The target was the head-tail adaptor protein from Phreatobacter.

Target sequence: MNPGAFRHRLVIEAPVETADGAGGVTRSFETVATVWGLIEPLGGTEIRTEDRLVQRLTHRITLRAFSGLTAAHRFRRGARIFEIRAIRDDVPAIRFLTCQCEEIAP

Starting antibody Fv, numbered sequentially along each chain: VH: EVQLVQSGAEVKKPGSSVKVSCKASGGTFKNYIISWVRQAPGQGLEWMGAINLSRDTSNYAQKFQGRVTITADESTSTAYMELSSLRSEDTAVYYCARESRTSFYFEYWGQGTLVTVSS VL: NFMLTQPHSVSESPGKTVTISCTRSSGNIEDLPVQWYQQRPGSAPTTVIYEDDERPSGVPDRFSGSIDSSSNSASLTISGLKTEDEADYYCQSWDLSTLEEIFGGGTKLTVL

Here is the predicted structure of the unmutated complex.
């Protein structure tokens, strides 16, 4: 079991759209910051996407309060991508921000 | 480029209060956590509490709960720490520090403010 | 709150290597990142290691940090000791149950 401690180094990424020279855009992601975070697995379901069975995993990710974080950002940990679904101001602790996240895992 | 400049040394009587200021120059407290750390003569560092301006929230070490108040004035980029009911053991250098936005460490420190509590 | 216990003092000769320990009394040292601060006499502390083993810009690579889960401790290692390394060194972490920053008691490093 992965520990739920603040030992996960997470990269905060922002979407970037770049003109492709033909009137369209290429979407990529750019590093905004690297943070320590707590990843709490909440559950998962099997789904079919692009003709493969994968896991849709729900996580609660808690990190230091980081100004400017939005649901358009995502977290990366190595090859793992965590899509942000909701951002909450947490309880009276002044240092934490809690995100509800989804991951597609093979 | 970021400097935290604290108010000058103070001499106080037991039972009184002290309010130390910490002004950011070349930077801001907006969206940062400001901690206060003290150090008694010949002793180690002791965390007192912190404020997060963007969340309008303060948190205090249990040892100082009820005696410490940490506030800030966004218009002047100044944080304040007020310690009441002073005792001789409160004699210390008081530091402010701006915490890293992304990591769990004190990135910038003020120069320190000596508070001496004596009769 | 847990305590972070450091040796009161350590000493070593220039050019040699010293290791300063930081042992956590309860809970697990790996729960939150450990920082190390250097404080020269009369000065505010400065960061030499953050997040267990990262160095801020300007800190020489002879400073390194590590975690030993089996002894529930963190360590600061300084190789190639120089006289300018004489200082007090503090480890620091968080107590998640109280949401407090916890400092170790400090270690005076003497370079003989």
């Amino acid at each position: 079991m992965n520990p739920g401690a603040f030992r996960h180094r997470l990269v905060i990424e922002a979407p970037v759209e770049t003109a492709d020279g033909a009137g369209g855009v290429t979407r990529s992601f750019e590093t905004v910051a690297t943070v320590w975070g707590l990843i709490e697995p909440l559950g998962g379901t099997e789904i079919r996407t692009e003709d493969r069975l994968v896991q849709r995993l729900t996580h609660r990710i808690t990190l230091r309060a980081f100004s400017g974080l939005t649901a358009a950002h995502r977290f990366r940990r190595g090859a793992r991508i965590f899509e942000i679904r909701a951002i909450r101001d947490d309880v009276p602790a002044i240092r934490f921000l809690t995100c509800q996240c989804e991951e597609i895992a093979p | 480029e970021v400097q935290l400049v604290q108010s000058g040394a103070e001499v106080k009587k037991p039972g009184s209060s002290v309010k130390v200021s910490c002004k950011a120059s070349g930077g801001t407290f907006k969206n940062y956590i400001i901690s206060w750390v003290r150090q008694a003569p010949g002793q180690g560092l002791e965390w007192m509490g912190a404020i997060n301006l963007s969340r309008d929230t303060s948190n205090y070490a249990q040892k100082f709960q009820g005696r410490v108040t940490i506030t800030a004035d966004e218009s002047t980029s100044t944080a304040y720490m007020e310690l009441s009911s002073l005792r001789s053991e409160d004699t210390a250098v008081y530091y402010c520090a701006r915490e890293s936005r992304t990591s769990f460490y004190f990135e910038y420190w003020g120069q320190g403010t000596l508070v001496t509590v004596s009769s | 709150n847990f305590m972070l216990t450091q040796p009161h003092s350590v000493s070593e000769s220039p050019g040699k290597t010293v290791t300063i320990s930081c042992t956590r009394s309860s809970g697990n040292i790996e729960d939150l990142p450990v920082q190390w601060y250097q404080q020269r006499p009369g000065s505010a502390p400065t960061t030499v290691i953050y997040e267990d083993d990262e160095r801020p810009s300007g800190v020489p690579d002879r400073f390194s940090g590590s975690i030993d889960s089996s002894s529930n401790s963190a360590s600061l290692t300084i190789s190639g000791l120089k006289t300018e390394d004489e200082a007090d060194y503090y480890c620091q972490s968080w107590d998640l149950s109280t949401l407090e920053e916890i400092f170790g008691g400090g270690t005076k490093l003497t370079v003989l």

All structures and shifts in binding described here were predicted by computation, and none was observed in an experiment.

The first mutant, light p.Pro33Ile, was predicted to bind more weakly than the starting antibody, which remained the working design. This CDR-L1 proline had rested against target Trp36. The mutant could not be placed reliably on the target, so it was only an inference that a branched aliphatic side chain suited the flat indole less well than a ring did.

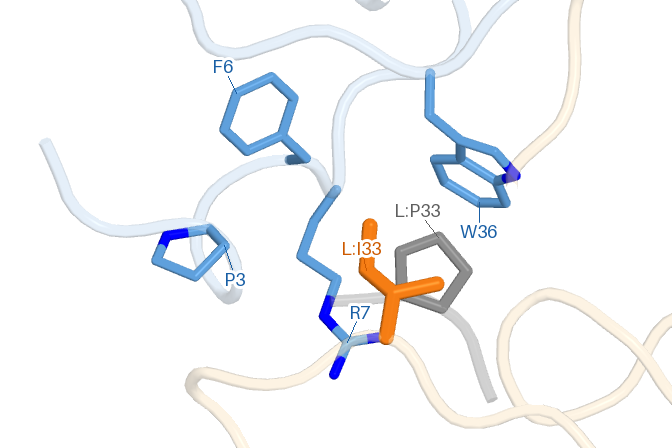
Light p.Pro33Ile, with the old side chain in gray, the new one in orange, and target Pro3, Phe6, Arg7 and Trp36 in blue. Dashes in these pictures mark polar contacts in a single prediction; the text counts only contacts that most of the models share.

With light p.Leu32Arg, computed binding also went down. The leucine, in the same loop, had made a nonpolar contact with target Phe6. No dependable structure emerged for the mutant, but a charged guanidinium group was plausibly a poor partner for that hydrophobic spot.

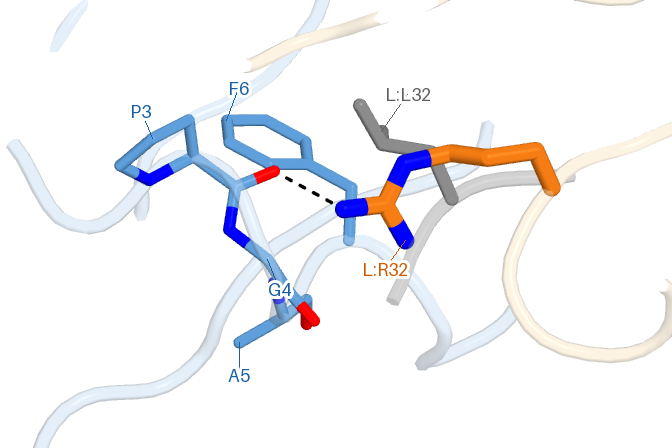
Light p.Leu32Arg beside target Pro3, Gly4, Ala5 and Phe6.

The calculation disfavored heavy p.Arg101Ile in CDR-H3. The arginine had lain against target Phe66, and the position of its replacement was uncertain. Arginine offers an aromatic ring both a long aliphatic stem and a flat cationic tip, and a shorter hydrocarbon may have been unable to stand in for them.

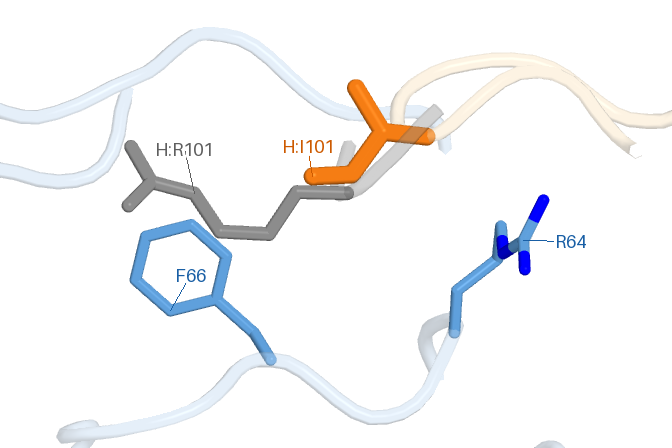
Heavy p.Arg101Ile with target Arg64 and Phe66.

Light p.Asp31Glu left computed binding about the same and was not kept. The CDR-L1 aspartate had formed a backbone-to-backbone hydrogen bond with target Phe6, whereas the glutamate only grazed target Arg7. Because the original contact ran through the main chain, the length of the acid probably mattered little.

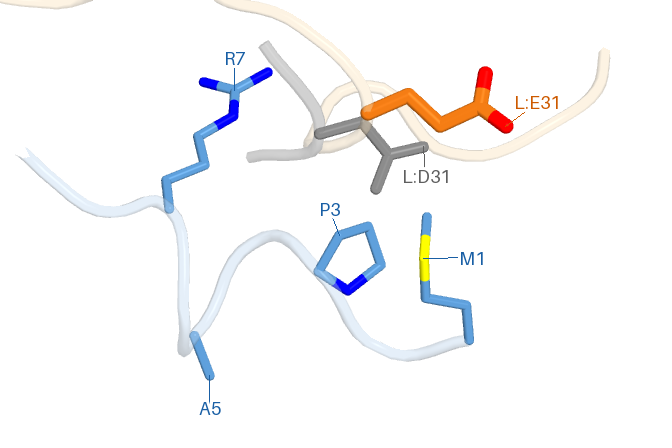
Light p.Asp31Glu near target Met1, Pro3, Ala5 and Arg7.

Heavy p.Glu99Leu was predicted to bind far more weakly. From CDR-H3, the glutamate had formed salt bridges with target Arg64 and Arg95. Although the mutant gave no trustworthy complex, leucine cannot pair with a charge, and the likely cost was leaving these arginines without their shared counterion.

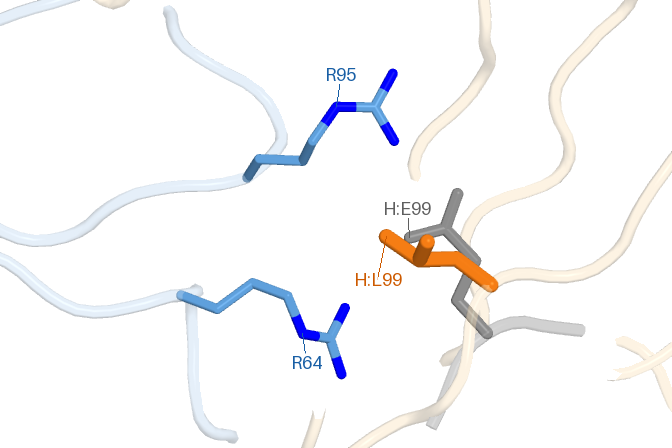
Heavy p.Glu99Leu with target Arg64 and Arg95.

Computed binding went up with light p.Pro33Phe, which became the working design. Where proline had touched only target Trp36, phenylalanine lay against target Arg7 as well. An aromatic face can suit both an indole and a guanidinium group, which may explain the contrast with isoleucine. Elsewhere, heavy Arg55 gained contact with target Asp89 and a hydrogen bond to the backbone of target Ile94, while light Glu51 lost its salt bridge to target Arg9.

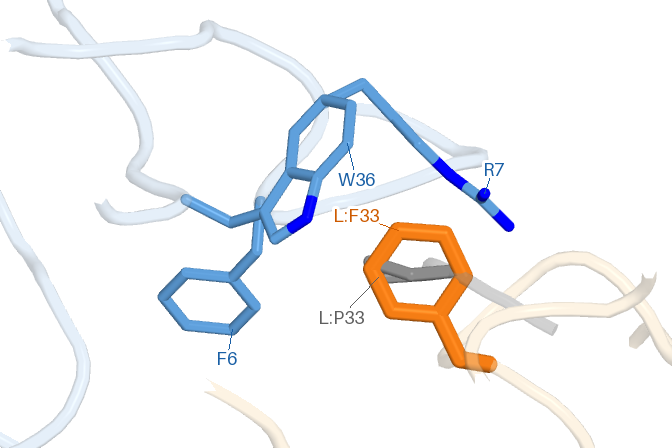
Light p.Pro33Phe beside target Phe6, Arg7 and Trp36.

On this new background, heavy p.Arg55Asn was disfavored by the calculation. The CDR-H2 arginine had formed a salt bridge with target Asp89, touched target Leu97 and donated hydrogen bonds to the target backbone at Ala93, Ile94 and Phe96. Asparagine held no lasting contact, presumably for want of both reach and charge.

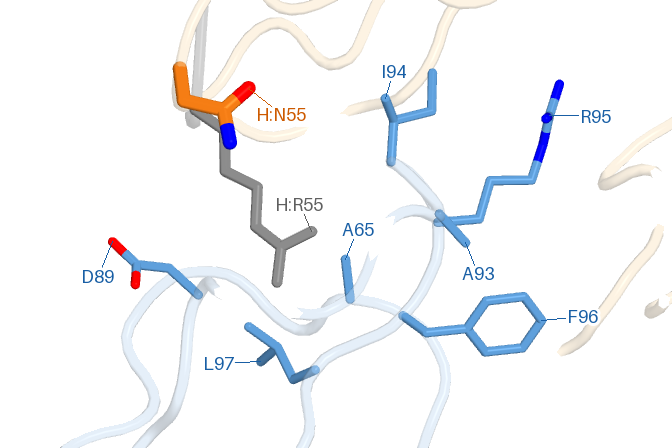
Heavy p.Arg55Asn with target Asp89, Ala93, Ile94, Phe96 and Leu97.

Heavy p.Phe104Glu sent computed binding sharply down. In the working design, this CDR-H3 ring had nestled against target Arg64 and Phe96. The mutant's arrangement was unresolved, but any attraction between glutamate and the arginine apparently fell well short of repaying the lost aromatic surface and the cost of burying a charge.

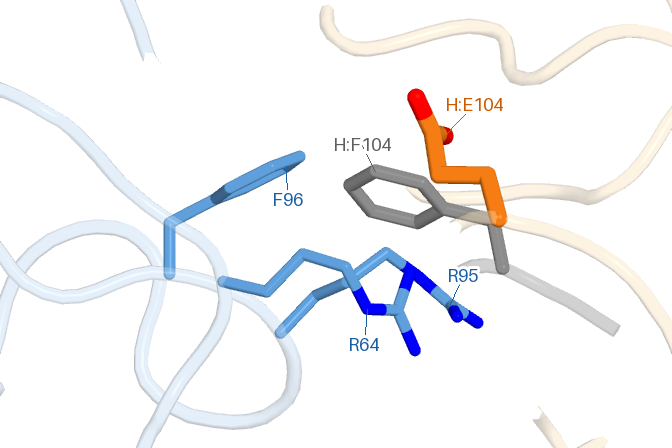
Heavy p.Phe104Glu among target Arg64, Arg95 and Phe96.

The calculation was indifferent to heavy p.Asn31Gln in CDR-H1, so asparagine stayed. Glutamine still touched target Ser67 but no longer hydrogen-bonded to it, and heavy Arg55 lost its bond to the backbone of target Ile94. Neither bond seemed to contribute much.

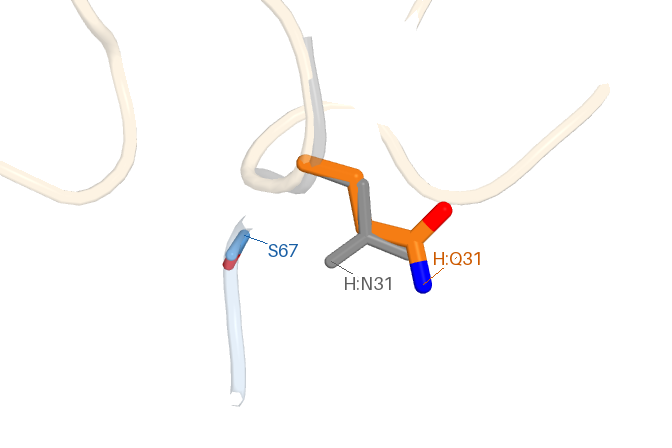
Heavy p.Asn31Gln next to target Ser67.

Light p.Glu51Gln was strongly disfavored. The CDR-L2 glutamate had leaned on target Trp36 and hydrogen-bonded to it, while the mutant yielded no reliable binding geometry. Since glutamine has nearly the same shape, the result pointed to the negative charge, which could strengthen the bond to the indole and complement nearby target Arg7 and Arg9.

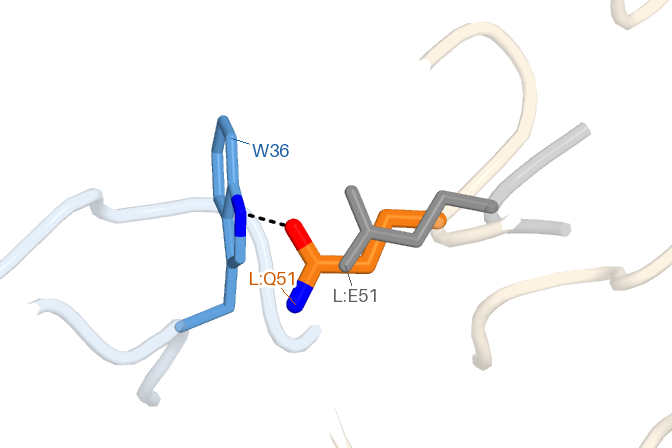
Light p.Glu51Gln with target Trp36.

At the same position, light p.Glu51Arg was predicted to bind much more weakly. Its contacts could not be assigned with confidence. Arginine cannot accept a hydrogen bond from target Trp36 as glutamate can, and it probably brought unwelcome positive charge to a basic part of the target.

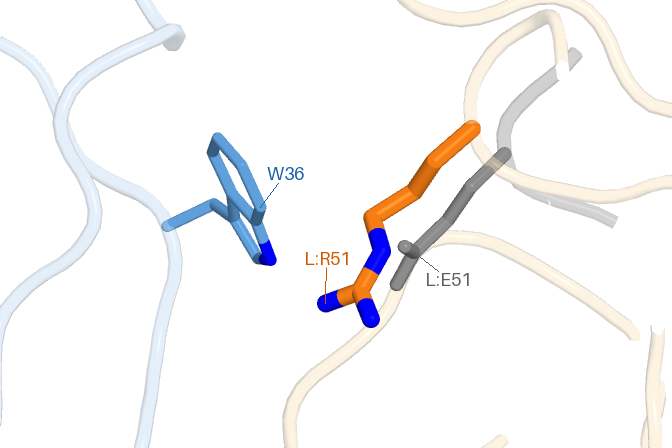
Light p.Glu51Arg with target Trp36.

Computed binding went down steeply for heavy p.Ser100Asn. This CDR-H3 serine had bonded to target Arg64 through its backbone, which asparagine could in principle also do, so the contact did not explain the loss. No credible structure was obtained, but the larger side chain may have crowded the loop out of shape.

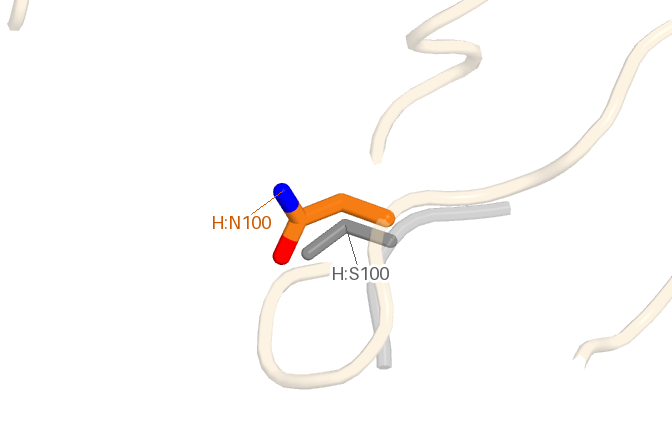
Heavy p.Ser100Asn, with no target residue close enough to be drawn.

Light p.Glu51Asp was favored by the calculation and joined light Phe33 in the working design. Aspartate kept the hydrogen bond to target Trp36 but gave up glutamate's packing against it, and heavy Arg55 lost its bond to the backbone of target Ile94. These contacts did not account for the gain. Taken with the glutamine and arginine mutants, the result suggested that the position needed a carboxylate, perhaps best held on a shorter, less flexible arm.

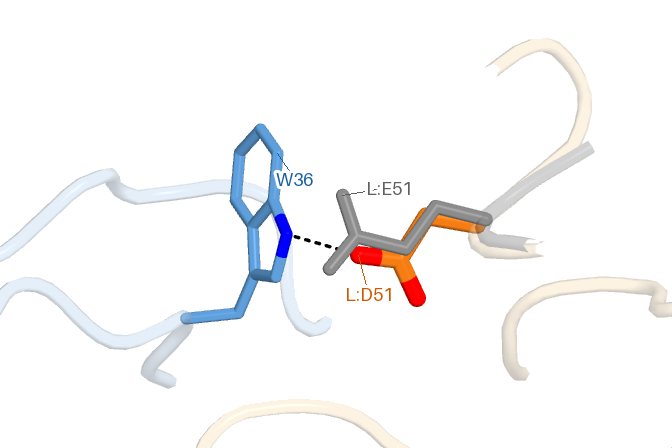
Light p.Glu51Asp with target Trp36.

Heavy p.Ser100Ala was predicted to bind about as tightly as the working design and was not carried forward. The backbone hydrogen bond to target Arg64 survived, heavy Arg101 gained a similar one, and heavy Arg55 lost touch with target Leu97. The hydroxyl thus appeared dispensable, and small size best explained why alanine was tolerated where asparagine was not.

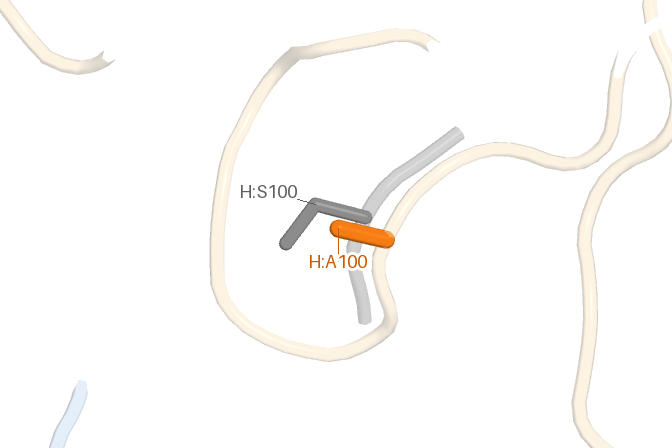
Heavy p.Ser100Ala, with no target residue near enough to appear.

The light p.Trp94His mutant was predicted to bind more tightly and became the working design. The CDR-L3 tryptophan had pressed against target Arg95 and Phe96, yet histidine made no persistent contact, so the local picture did not explain the gain. In the heavy chain, Thr57 came against target Ile94, and Arg55 regained its bond to that residue's backbone while losing contact with target Leu97. A smaller ring may have let this target loop settle toward CDR-H2.

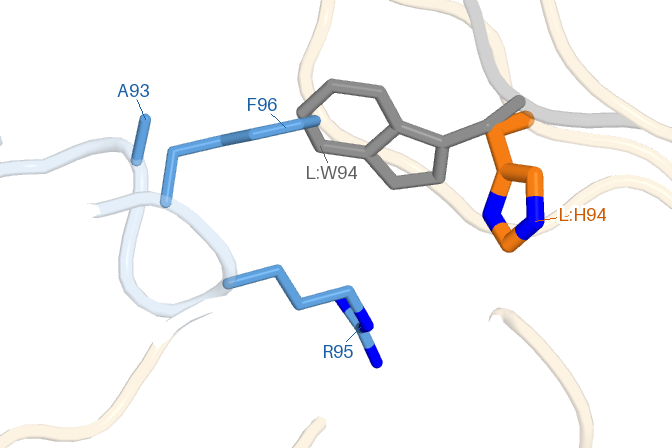
Light p.Trp94His near target Ala93, Arg95 and Phe96.

With heavy p.Arg101Leu, computed binding went down. Arginine had contacted target Phe66 and hydrogen-bonded to the backbone of target Ser67, whereas leucine offered only a main-chain bond to target Arg64. Heavy Thr57 also parted from target Ile94, and new contacts from heavy Arg55 to target Ala93 and from heavy Glu99 to target Arg95 did not compensate. As with isoleucine, hydrocarbon alone seemed unable to replace arginine's reach and polar tip.

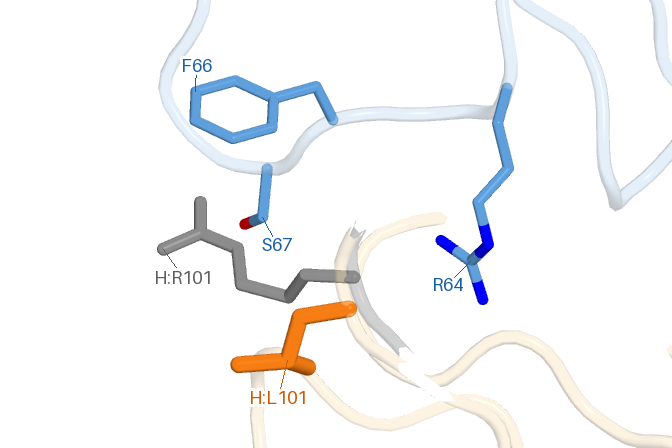
Heavy p.Arg101Leu with target Arg64, Phe66 and Ser67.

Heavy p.Thr57Ile made no appreciable difference to computed binding, and threonine was retained. The CDR-H2 threonine had sat against target Ile94, which isoleucine merely brushed. Heavy Arg55 lost its bond to the backbone of that residue, and light Leu99 drew away from target Pro92. Extra hydrophobic bulk apparently bought nothing here.

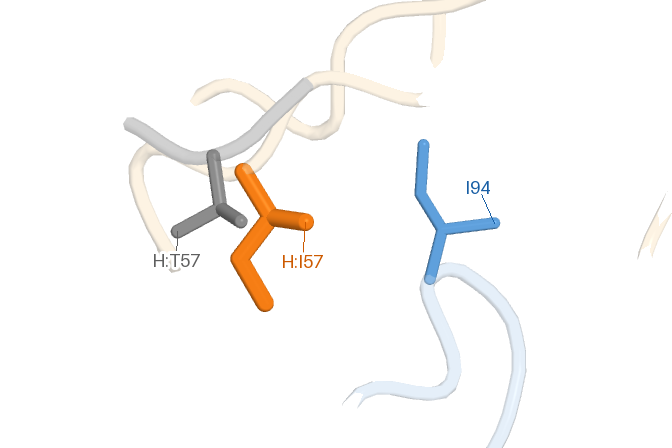
Heavy p.Thr57Ile beside target Ile94.

The best design of the series combined light p.Pro33Phe, p.Glu51Asp and p.Trp94His with an unchanged heavy chain. It was predicted to bind far more tightly than the start, and its interface was modelled with moderate confidence.

Final sequence: VH: EVQLVQSGAEVKKPGSSVKVSCKASGGTFKNYIISWVRQAPGQGLEWMGAINLSRDTSNYAQKFQGRVTITADESTSTAYMELSSLRSEDTAVYYCARESRTSFYFEYWGQGTLVTVSS VL: NFMLTQPHSVSESPGKTVTISCTRSSGNIEDLFVQWYQQRPGSAPTTVIYDDDERPSGVPDRFSGSIDSSSNSASLTISGLKTEDEADYYCQSHDLSTLEEIFGGGTKLTVL

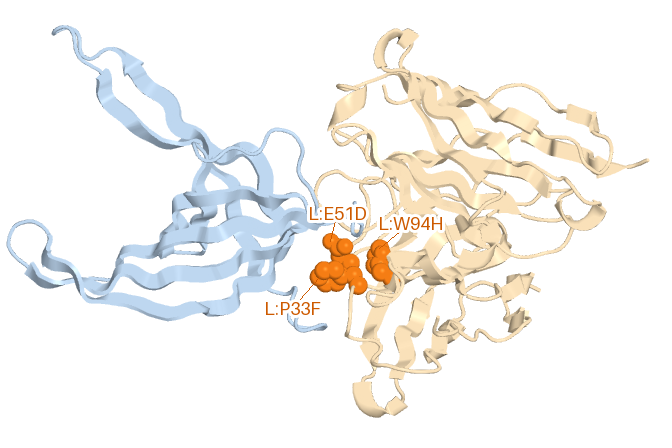
The whole final complex, with the target in pale blue, the antibody in pale orange and the side chains that differ from the start as orange spheres.

Overall, the predictions favored a binder that met this target's arginines and aromatic rings with well-placed acids and rings of its own. Around target Arg64, Arg95 and Phe96, that meant a carboxylate at heavy 99, an aromatic ring at heavy 104 and a small residue, serine or alanine, at heavy 100. Around target Trp36 and Arg7, it meant phenylalanine at light 33 and an acid, preferably aspartate, at light 51, with nonpolar light Leu32 against target Phe6. Arginine was preferred at heavy 55, reaching target Asp89 and the nearby backbone, and at heavy 101, beside target Phe66. Histidine was favored over the bulkier tryptophan at light 94, while the changes tried at heavy 31, heavy 57 and light 31 mattered little.

The changes the predictions most disfavored were removing the negative charge at heavy 99 or light 51, replacing the ring at heavy 104 with an acid, and enlarging heavy 100. Shorter neutral residues in place of heavy Arg55 or Arg101, a positive charge at light 32 and a branched aliphatic side chain at light 33 carried smaller but clear predicted costs.